# Tuning a minibinder against an Arthrobacter DUF3224 protein

A tryptophan sits on one strand of the binding site of this DUF3224 domain-containing protein from Arthrobacter, a surface of strands and acidic loops. Facing it is a helical, 92-residue minibinder. All structures and effects described here come from computation, not experiment.

Target: MSGTGTTTYDGEFEITAWDAEPYSAPGSTGELSRVRAAKVFEGEIRGTSTAELLMAGNDVGAGYVSSEHFVGSVGDRTGSMTVQHWGVAEGADAASSGHIIPGSGTEGLRGISGRAIYSQDPDGQHRLELRVSFPDEIEPLDDGGTAEGPA

Starting binder: RRYSLAAALAAAALISGVFDPRLIRAARRLFRELGGVTPFEVYQEFRGERARLPPENRREFYREHLVAALVATGYPREEAERIVDEYLERLR

A model of the two together, with the target as the first chain:
Amino acid sequence: MSGTGTTTYDGEFEITAWDAEPYSAPGSTGELSRVRAAKVFEGEIRGTSTAELLMAGNDVGAGYVSSEHFVGSVGDRTGSMTVQHWGVAEGADAASSGHIIPGSGTEGLRGISGRAIYSQDPDGQHRLELRVSFPDEIEPLDDGGTAEGPA
Amino acid sequence: RRYSLAAALAAAALISGVFDPRLIRAARRLFRELGGVTPFEVYQEFRGERARLPPENRREFYREHLVAALVATGYPREEAERIVDEYLERLR
């Protein structure tokens, strides 16, 4: 067993609702929308989620931010959690990130933390990969690292 | 058919963090032209049809619907194919 405690879980999902509402802002040069979406997951991640998204797009690029609440199981652990994720693209260049919000896990998911990687297969299948851990304790950092103050 | 693909793709790509703004724009245009058909209805049709195909046929099915969506909004077919192939290569 690894000493890292990080475990990877994979799931497939389908979108079961997509309620989009365009909006405008002074000076905007593209399209803006608010979206409420729902998903159903199968595989090692099973359950459902709802997501609130803000999307932006124009002739050059597109991007989104999402706050998503999952209810179901990850492996053998059942509960709920919040994942926040975002993406941006310009042409062929794209970047994205997703994280489980610390402290958001309930029941069997209590203490869950880690990364969430959303992707799509070339055949159009949506996937989610969770790289997660359940730490036994959180050690304080007391050396003052320096830090940028606002950290 | 062309609408199911464009709408599904715009929604799916943005949710999955892999997307192309040209496909998103095509989906938005097609949705406005339809007026009464929602992107979700189009996505549901695509999802159902894809699920009935043998796995080995699903990639080409997806590709052709993406190309058709771009062509429907005014791209020459050869250019639409280049855009779509570039997009699909990012999904590997």
């Amino acid at each position: 067993m690894s000493g890292t405690g990080t475990t990877t879980y994979d799931g497939e999902f389908e979108i079961t609702a997509w309620d989009a509402e365009p909006y405008s802002a002074p000076g905007s040069t593209g399209e803006l929308s608010r979206v409420r979406a729902a998903k159903v997951f199968e595989g090692e991640i099973r359950g459902t989620s709802t997501a609130e998204l803000l999307m932006a797009g124009n002739d050059v690029g597109a991007g989104y931010v999402s706050s998503e609440h999952f209810v179901g199981s990850v492996g053998d652990r059942t509960g709920s959690m919040t994942v926040q994720h975002w993406g941006v693209a310009e042409g062929a260049d794209a970047a994205s990130s997703g994280h489980i919000i610390p402290g958001s896990g309930t029941e069997g998911l209590r203490g869950i933390s880690g990364r969430a990687i959303y992707s799509q297969d070339p055949d159009g299948q949506h996937r989610l990969e969770l790289r997660v851990s359940f730490p036994d304790e959180i050690e304080p950092l007391d050396d003052g690292g320096t830090a940028e103050g606002p950290a | 058919r062309r609408y199911s693909l464009a709408a599904a793709l715009a929604a799916a790509a943005l949710i999955s963090g892999v997307f192309d703004p040209r496909l998103i724009r095509a989906a938005r245009r097609l949705f406005r032209e339809l007026g009464g058909v929602t992107p979700f209805e189009v996505y549901q049709e695509f999802r159902g049809e894809r699920a009935r195909l043998p796995p080995e046929n699903r990639r080409e099915f997806y590709r052709e619907h993406l190309v058709a969506a771009l062509v429907a909004t005014g791209y020459p077919r050869e250019e639409a194919e280049r855009i779509v192939d570039e997009y699909l290569e990012r999904l590997r």

Each trial mutates the incumbent, the best design so far, and is compared with it. Mutated residues belong to the binder, and the partners they contact belong to the target. Because mutations come in groups, individual credit stays uncertain.

## Trial 1: I15L+D20N+Y62F

Binder Ile15 rests on target Ile15 and Trp18, Asp20 grazes Gly91, and Tyr62 lies along the turn from Gln120 to Gly124, hydrogen-bonding to Gln120. When these mutations are modeled, the complex is stabilized, and the variant becomes the incumbent.

Leu15 keeps Trp18, Asn20 hydrogen-bonds to the Gly91 backbone, and Phe62 retains the packing, suggesting that the ring matters more than the hydroxyl.

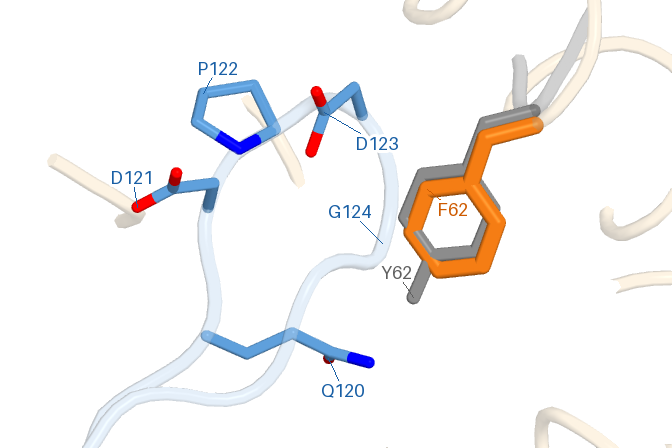
Y62F beside target Gln120 to Gly124, with the old side chain gray, the new one orange and target residues blue. Throughout, dashed lines are the polar contacts of just the one model drawn; the discussion ignores those that don't recur across predictions.

## Trial 2: R47N+R58E+R59N

These arginines lie against Glu14, Asp123 and Pro122, respectively. For this variant, predicted binding strength shrinks sharply.

No reliable pose emerges. Removing three positive charges and adding a negative one probably suits this acidic surface poorly.

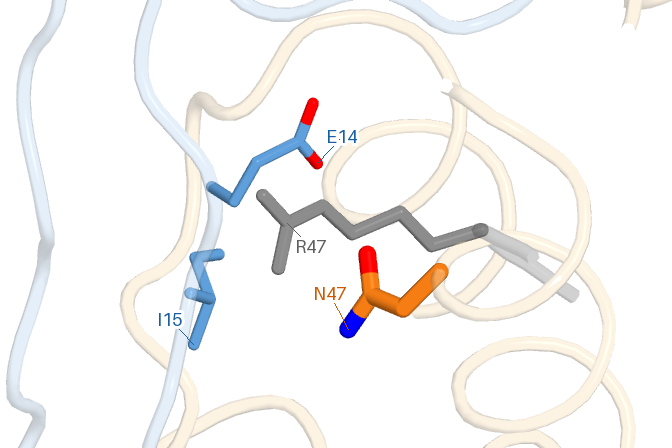
R47N, overlaid on the incumbent's pose, near target Glu14 and Ile15.

## Trial 3: L15V+I24R+R90M

Leu15 touches Trp18, Ile24 brushes Ala62, and Arg90 contacts Ala92 while pairing with Asp93. Binding after these mutations is predicted to fall.

Val15 still reaches Trp18 and Arg24 adds little. The Asp93 salt bridge and binder Asn20's hydrogen bond both disappear, which may contribute.

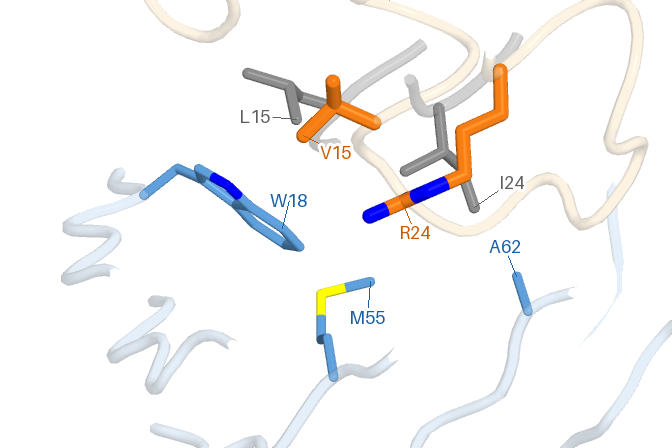
L15V+I24R with target Trp18, Met55 and Ala62.

## Trial 4: F62T+E86W+R92I

Phe62 covers the Pro122 turn, Glu86 meets Ala92, and Arg92 skims Ser119, Gln120 and Pro122. The variant should, by prediction, bind far less tightly than the incumbent.

The model cannot place it confidently. Small, branched threonine may be unable to replace a broad ring.

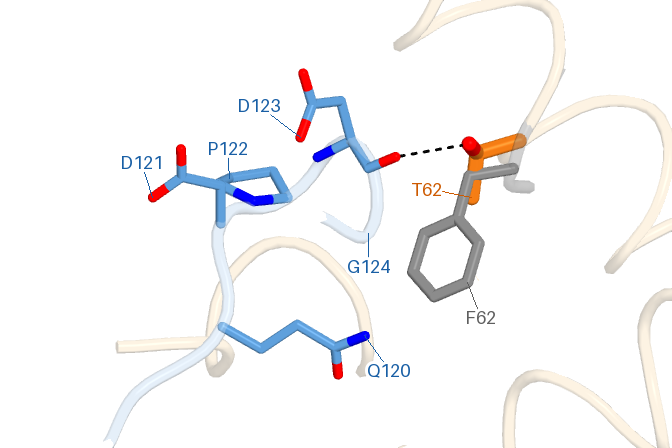
F62T beside target Gln120 to Gly124.

## Trial 5: L15I+F19I+R50Y

Leu15 contacts Trp18, and Phe19 fills a patch around Ala62, Tyr64 and Val88. Arg50 pairs with Glu14 and hydrogen-bonds to the turn's backbone. Assessed against the target, this variant shows a computed loss in affinity.

Binder Ile15 regains target Ile15, but Ile19 misses Gly87, Val88 and Ala94. Tyr50 bonds to the turn without the salt bridge. Thinner packing and lost charge pairing are both plausible costs.

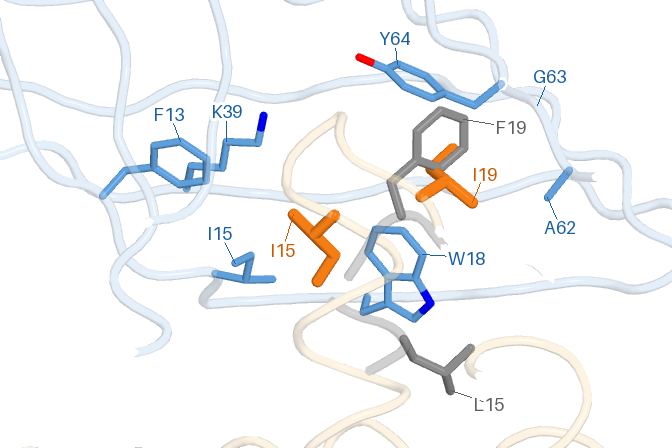
F19I+L15I with target Ile15, Trp18, Ala62 and Tyr64.

## Trial 6: R47M+E86K+L91R

Arg47 leans on Glu14, Glu86 on Ala92, and Leu91 on Asp121 and Pro122. Modeling these mutations destabilizes the complex.

Lys86 and Arg91 keep their partners without forming salt bridges, while Met47 leaves Glu14. Binder Phe19 also loses part of its patch. Added positive charge alone seems insufficient.

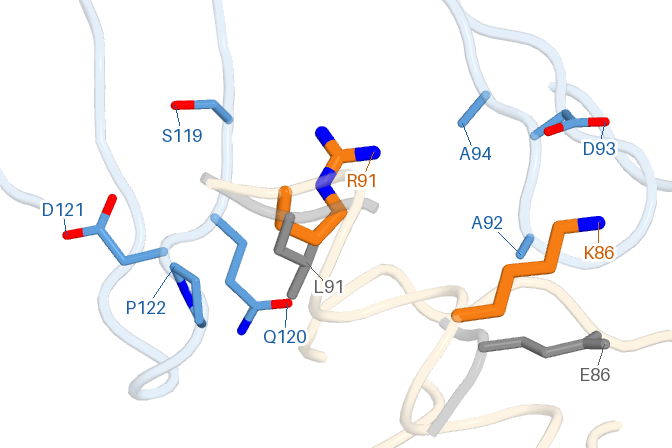
L91R+E86K near target Ala92, Asp93, Asp121 and Pro122.

## Trial 7: R28V+R47Y+L91M

Arg28 pairs with Glu31 and hydrogen-bonds to Ser33, Arg47 touches Glu14, and Leu91 meets Asp121 and Pro122. Predicted binding strength persists at about the same level, and the incumbent stays.

Val28 keeps only its packing on Glu31, and Met91 adds Gln120. Tyr47 hydrogen-bonds to Gln120, His126 and the Gly124 backbone, perhaps offsetting the lost bonds.

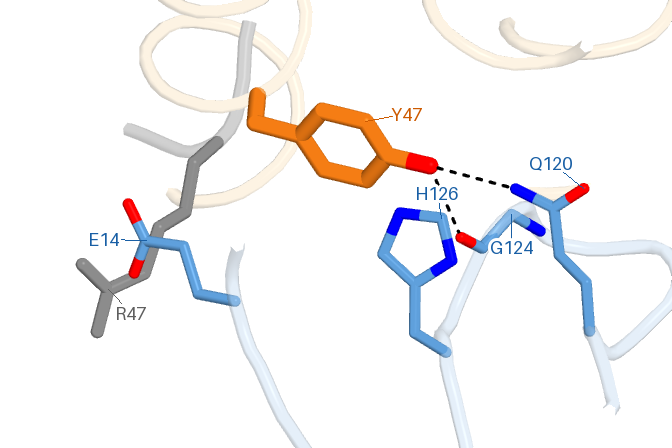
R47Y among target Glu14, Gln120, Gly124 and His126.

## Trial 8: V18I+R59M

Val18 grazes Gln120, and Arg59 rests on Pro122. Computed binding after these mutations is reduced.

Ile18 remains peripheral, and Met59 extends to Asp123. Binder Arg50 trades Glu14 for Asp123, and Asn20 loses its hydrogen bond. Less positive charge beside the acidic turn may also hurt.

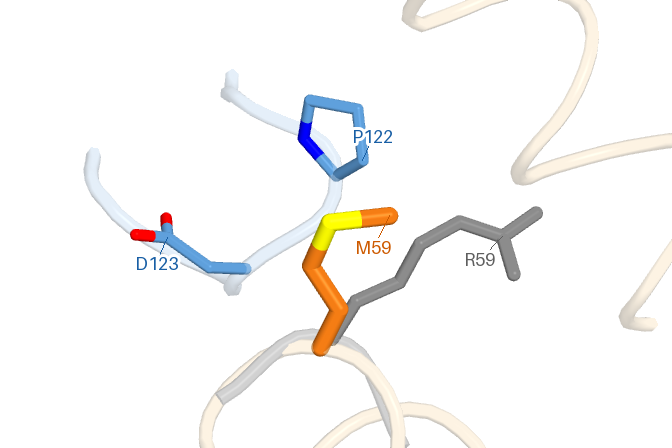
R59M beside target Pro122 and Asp123.

## Trial 9: Y43H+R47H+L91N

Tyr43 hydrogen-bonds to Glu14 and packs against target Ile15. Arg47 also touches Glu14, and Leu91 meets Asp121 and Pro122. The variant is expected to bind less tightly than the incumbent.

His43 bonds to His126 instead, while His47 and Asn91 make only glancing contacts. These smaller or more polar side chains probably cover too little surface.

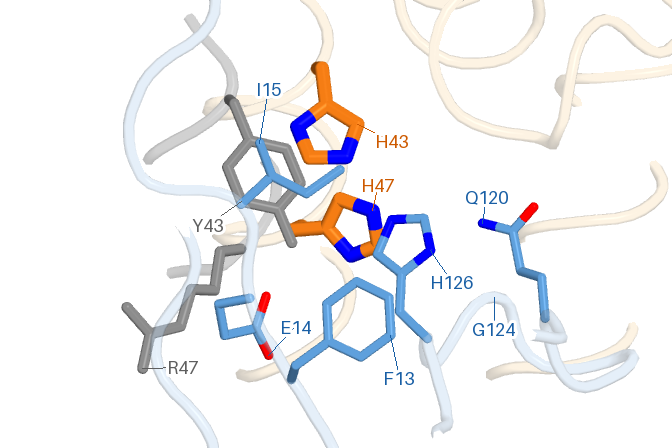
Y43H+R47H near target Glu14, Ile15 and His126.

## Trial 10: R28L+R32A+R90M

Arg28 and Arg32 form salt bridges with Glu31, and Arg90 forms one with Asp93. For this variant, the calculation gives a loss in affinity.

All three bridges vanish, along with binder Asn20's hydrogen bond. Since losing Arg28 is tolerated in trial 7, Glu31 may need just one positive partner.

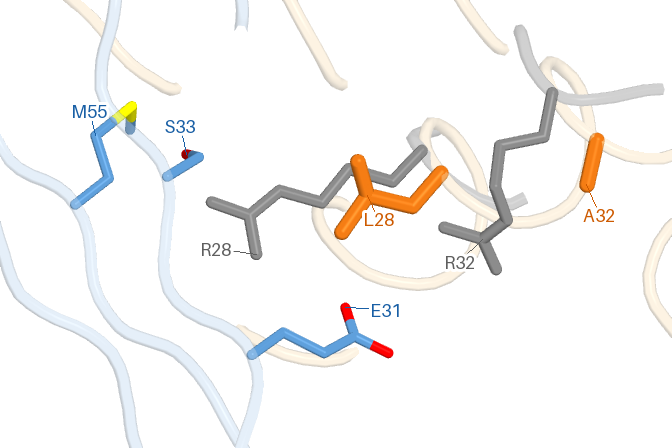
R28L+R32A near target Glu31, Ser33 and Met55.

## Trial 11: P39E+R47N+E86M

Pro39 brushes Trp18, Arg47 lies on Glu14, and Glu86 touches Ala92. With these mutations modeled, the complex is less stable.

Glu39 hydrogen-bonds to Trp18 and Asn47 to Glu14, while Met86 mostly withdraws from Ala92. The new bonds apparently cannot offset losses that include binder Asn20's bond and some Phe19 packing.

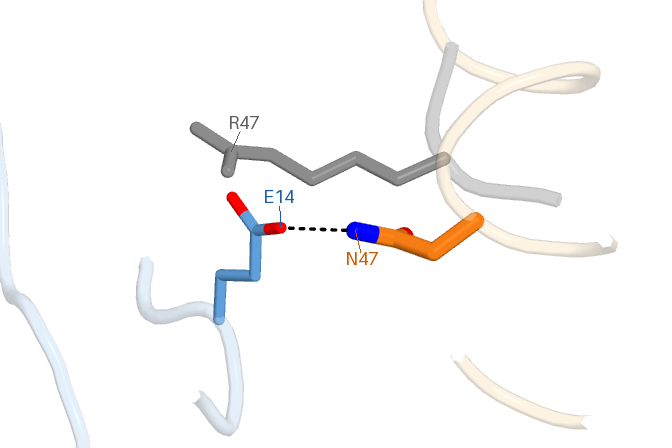
R47N beside target Glu14.

## Trial 12: G17E+F40L+R47V

Gly17 skims Gln120 and His126, Phe40 rests on Thr16 and Ala17, and Arg47 meets Glu14. Predicted binding strength grows, making this variant the incumbent.

Glu17 pairs with Lys39 and touches Tyr64, although it approaches the like-charged Glu68. Leu40 adds target Ile15, Val47 keeps Glu14, and binder Tyr43 regains a hydrogen bond to the target's Ile15 backbone. Compact nonpolar side chains may seat better along this strand.

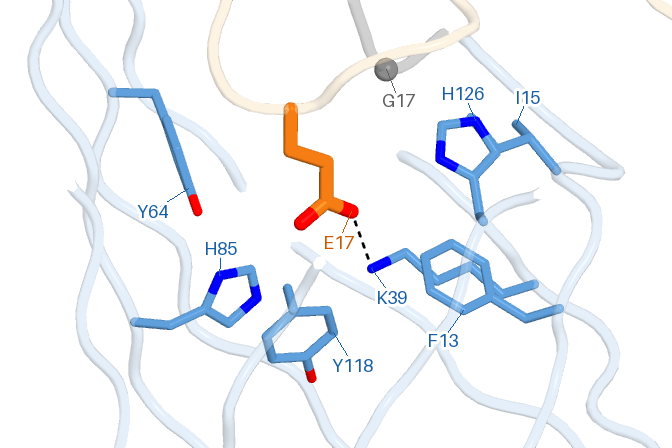
G17E among target Ile15, Lys39, Tyr64 and His126.

## Trial 13: S16D+R25I+L40R

Ser16 grazes Gln120 and His126, Arg25 pairs with Asp59, and Leu40 covers target Ile15 to Ala17. Modeled binding after these mutations drops steeply.

Asp16 makes little contact, Ile25 loses the salt bridge, and Arg40 holds only Thr16. A charge probably fits badly where leucine provides nonpolar packing.

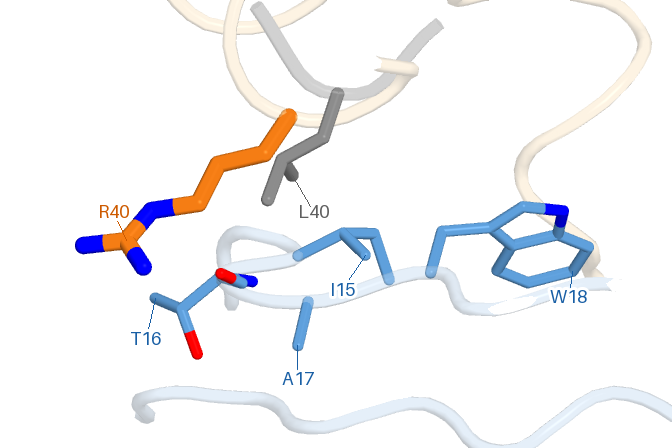
L40R against target Ile15 to Trp18.

## Trial 14: V18L+Y43Q+E86F

Val18 brushes Ala94, and Glu86 touches Ala92. Tyr43 packs on target Ile15 and hydrogen-bonds to its backbone and to Glu14. The variant is predicted to bind much less tightly than the incumbent.

Leu18 stays marginal and Phe86 keeps Ala92, but Gln43 scarcely reaches the strand, and binder Leu40 loosens too. As in trial 9, the tyrosine seems hard to replace.

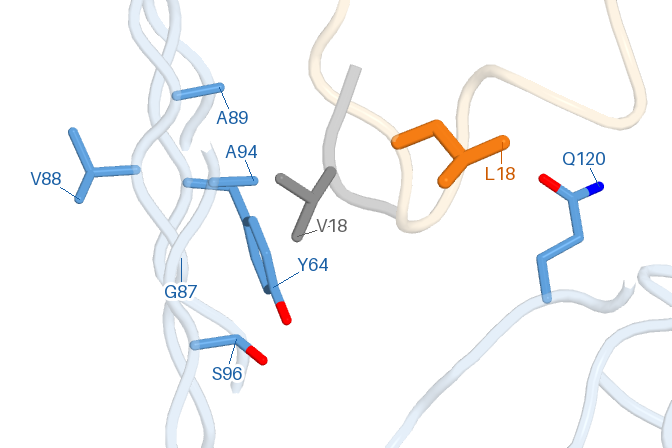
V18L near target Tyr64, Ala94 and Gln120.

## Trial 15: L40K+F62L

Leu40 lies on target Ile15 to Ala17, and Phe62 on Pro122 to Gly124. The computed result is a large loss in affinity.

No dependable pose is found. Either mutation could be responsible, echoing the charge at binder position 40 in trial 13 and the missing ring in trial 4.

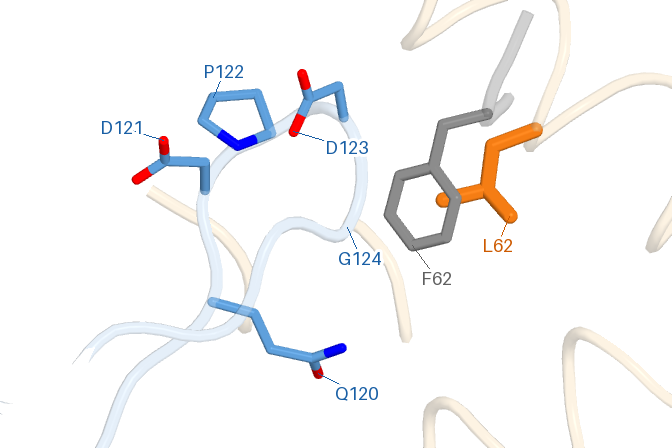
F62L beside target Gln120 to Gly124.

## Trial 16: L14S+R25G+R90A

Leu14 grazes Trp18, Arg25 pairs with Asp59, and Arg90 bonds to the Ala92 backbone and pairs with Asp93. When this variant is modeled, the complex is essentially unaffected, and the incumbent stays.

Ser14 and Ala90 touch the target only lightly, and Gly25 has no stable contact. Both salt bridges appear dispensable, so their loss is unlikely to explain trials 3 and 13 alone.

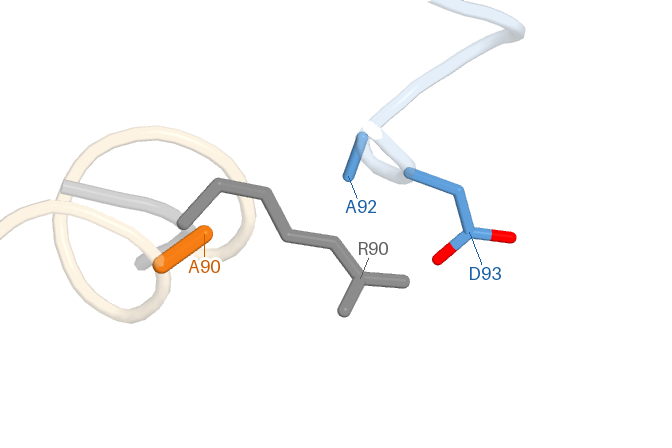
R90A near target Ala92 and Asp93.

## Trial 17: E17S+F19L

Glu17 pairs with Lys39 and touches Tyr64 near Glu68, while Phe19 now packs only on Met55. For this variant, predicted binding strength rises, and it becomes the incumbent.

Ser17 gives up the salt bridge but escapes the like charge. Leu19 contacts Ala62, Tyr64, Gly87, Val88 and Ala89. Leucine may fit this patch better than trial 5's isoleucine, which branches nearer the backbone.

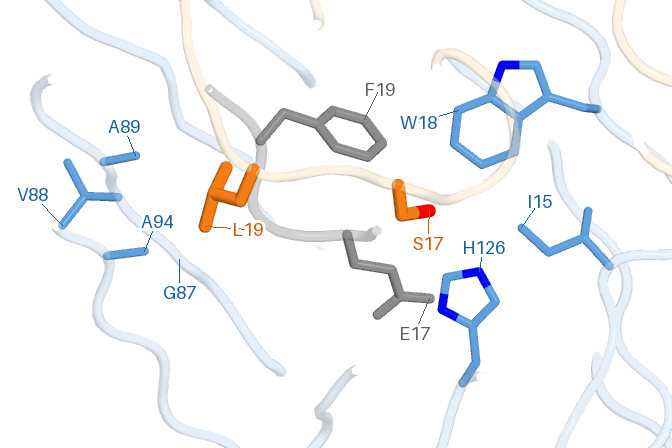
F19L+E17S with target Gly87, Val88, Ala89 and His126.

## Trial 18: A12D+P39I+A51K

Ala12, Pro39 and Ala51 have no persistent target contacts. Binding after these mutations is predicted to weaken.

Asp12 remains out of contact, Ile39 reaches Trp18, and Lys51 pairs with Glu14. However, binder Leu19 loses Ala62, Asn20 its hydrogen bond, and Arg50 its packing on Asp123. The additions may disturb the existing fit.

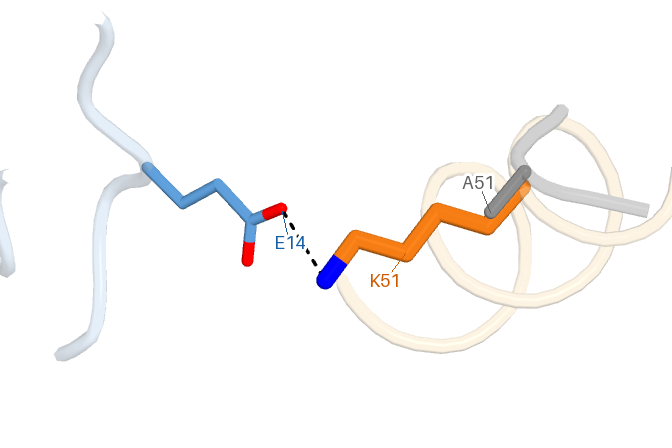
A51K beside target Glu14.

## The resulting design

The best design comes from trial 17 and carries I15L+G17S+F19L+D20N+F40L+R47V+Y62F. It has a confidently modeled interface and is predicted to bind far better than the starting binder.

Final binder: RRYSLAAALAAAALLSSVLNPRLIRAARRLFRELGGVTPLEVYQEFVGERARLPPENRREFFREHLVAALVATGYPREEAERIVDEYLERLR

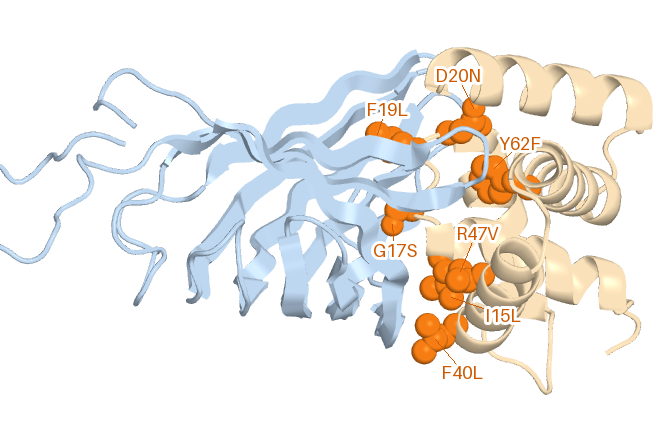
The final complex, with the target pale blue, the binder pale orange and side chains that differ from the start as orange spheres.

## What this target wants

The predictions favor nonpolar packing in three places. On the target strand from Glu14 to Trp18, they favor binder Leu15, Leu40, Val47 and Tyr43, which also bonds to the backbone. The target patch around Tyr64 and Val88 suits binder Leu19. The target's Pro122 turn suits an aromatic ring at binder position 62, supported by Leu91.

Polar contacts frame this core. Binder Asn20 bonds to the target's Gly91 backbone, and Arg50, Arg58 and Arg59 line the acidic turn. Keeping an arginine near target Glu31 looks useful, whereas binder Arg25 and Arg90 appear optional.

The predictions argue against a positive charge at binder position 40, losing the ring at 62, replacing Tyr43, or stripping several arginines from around the turn. They also discourage new peripheral contacts that come at the expense of the packing at binder position 19 or the hydrogen bond at 20.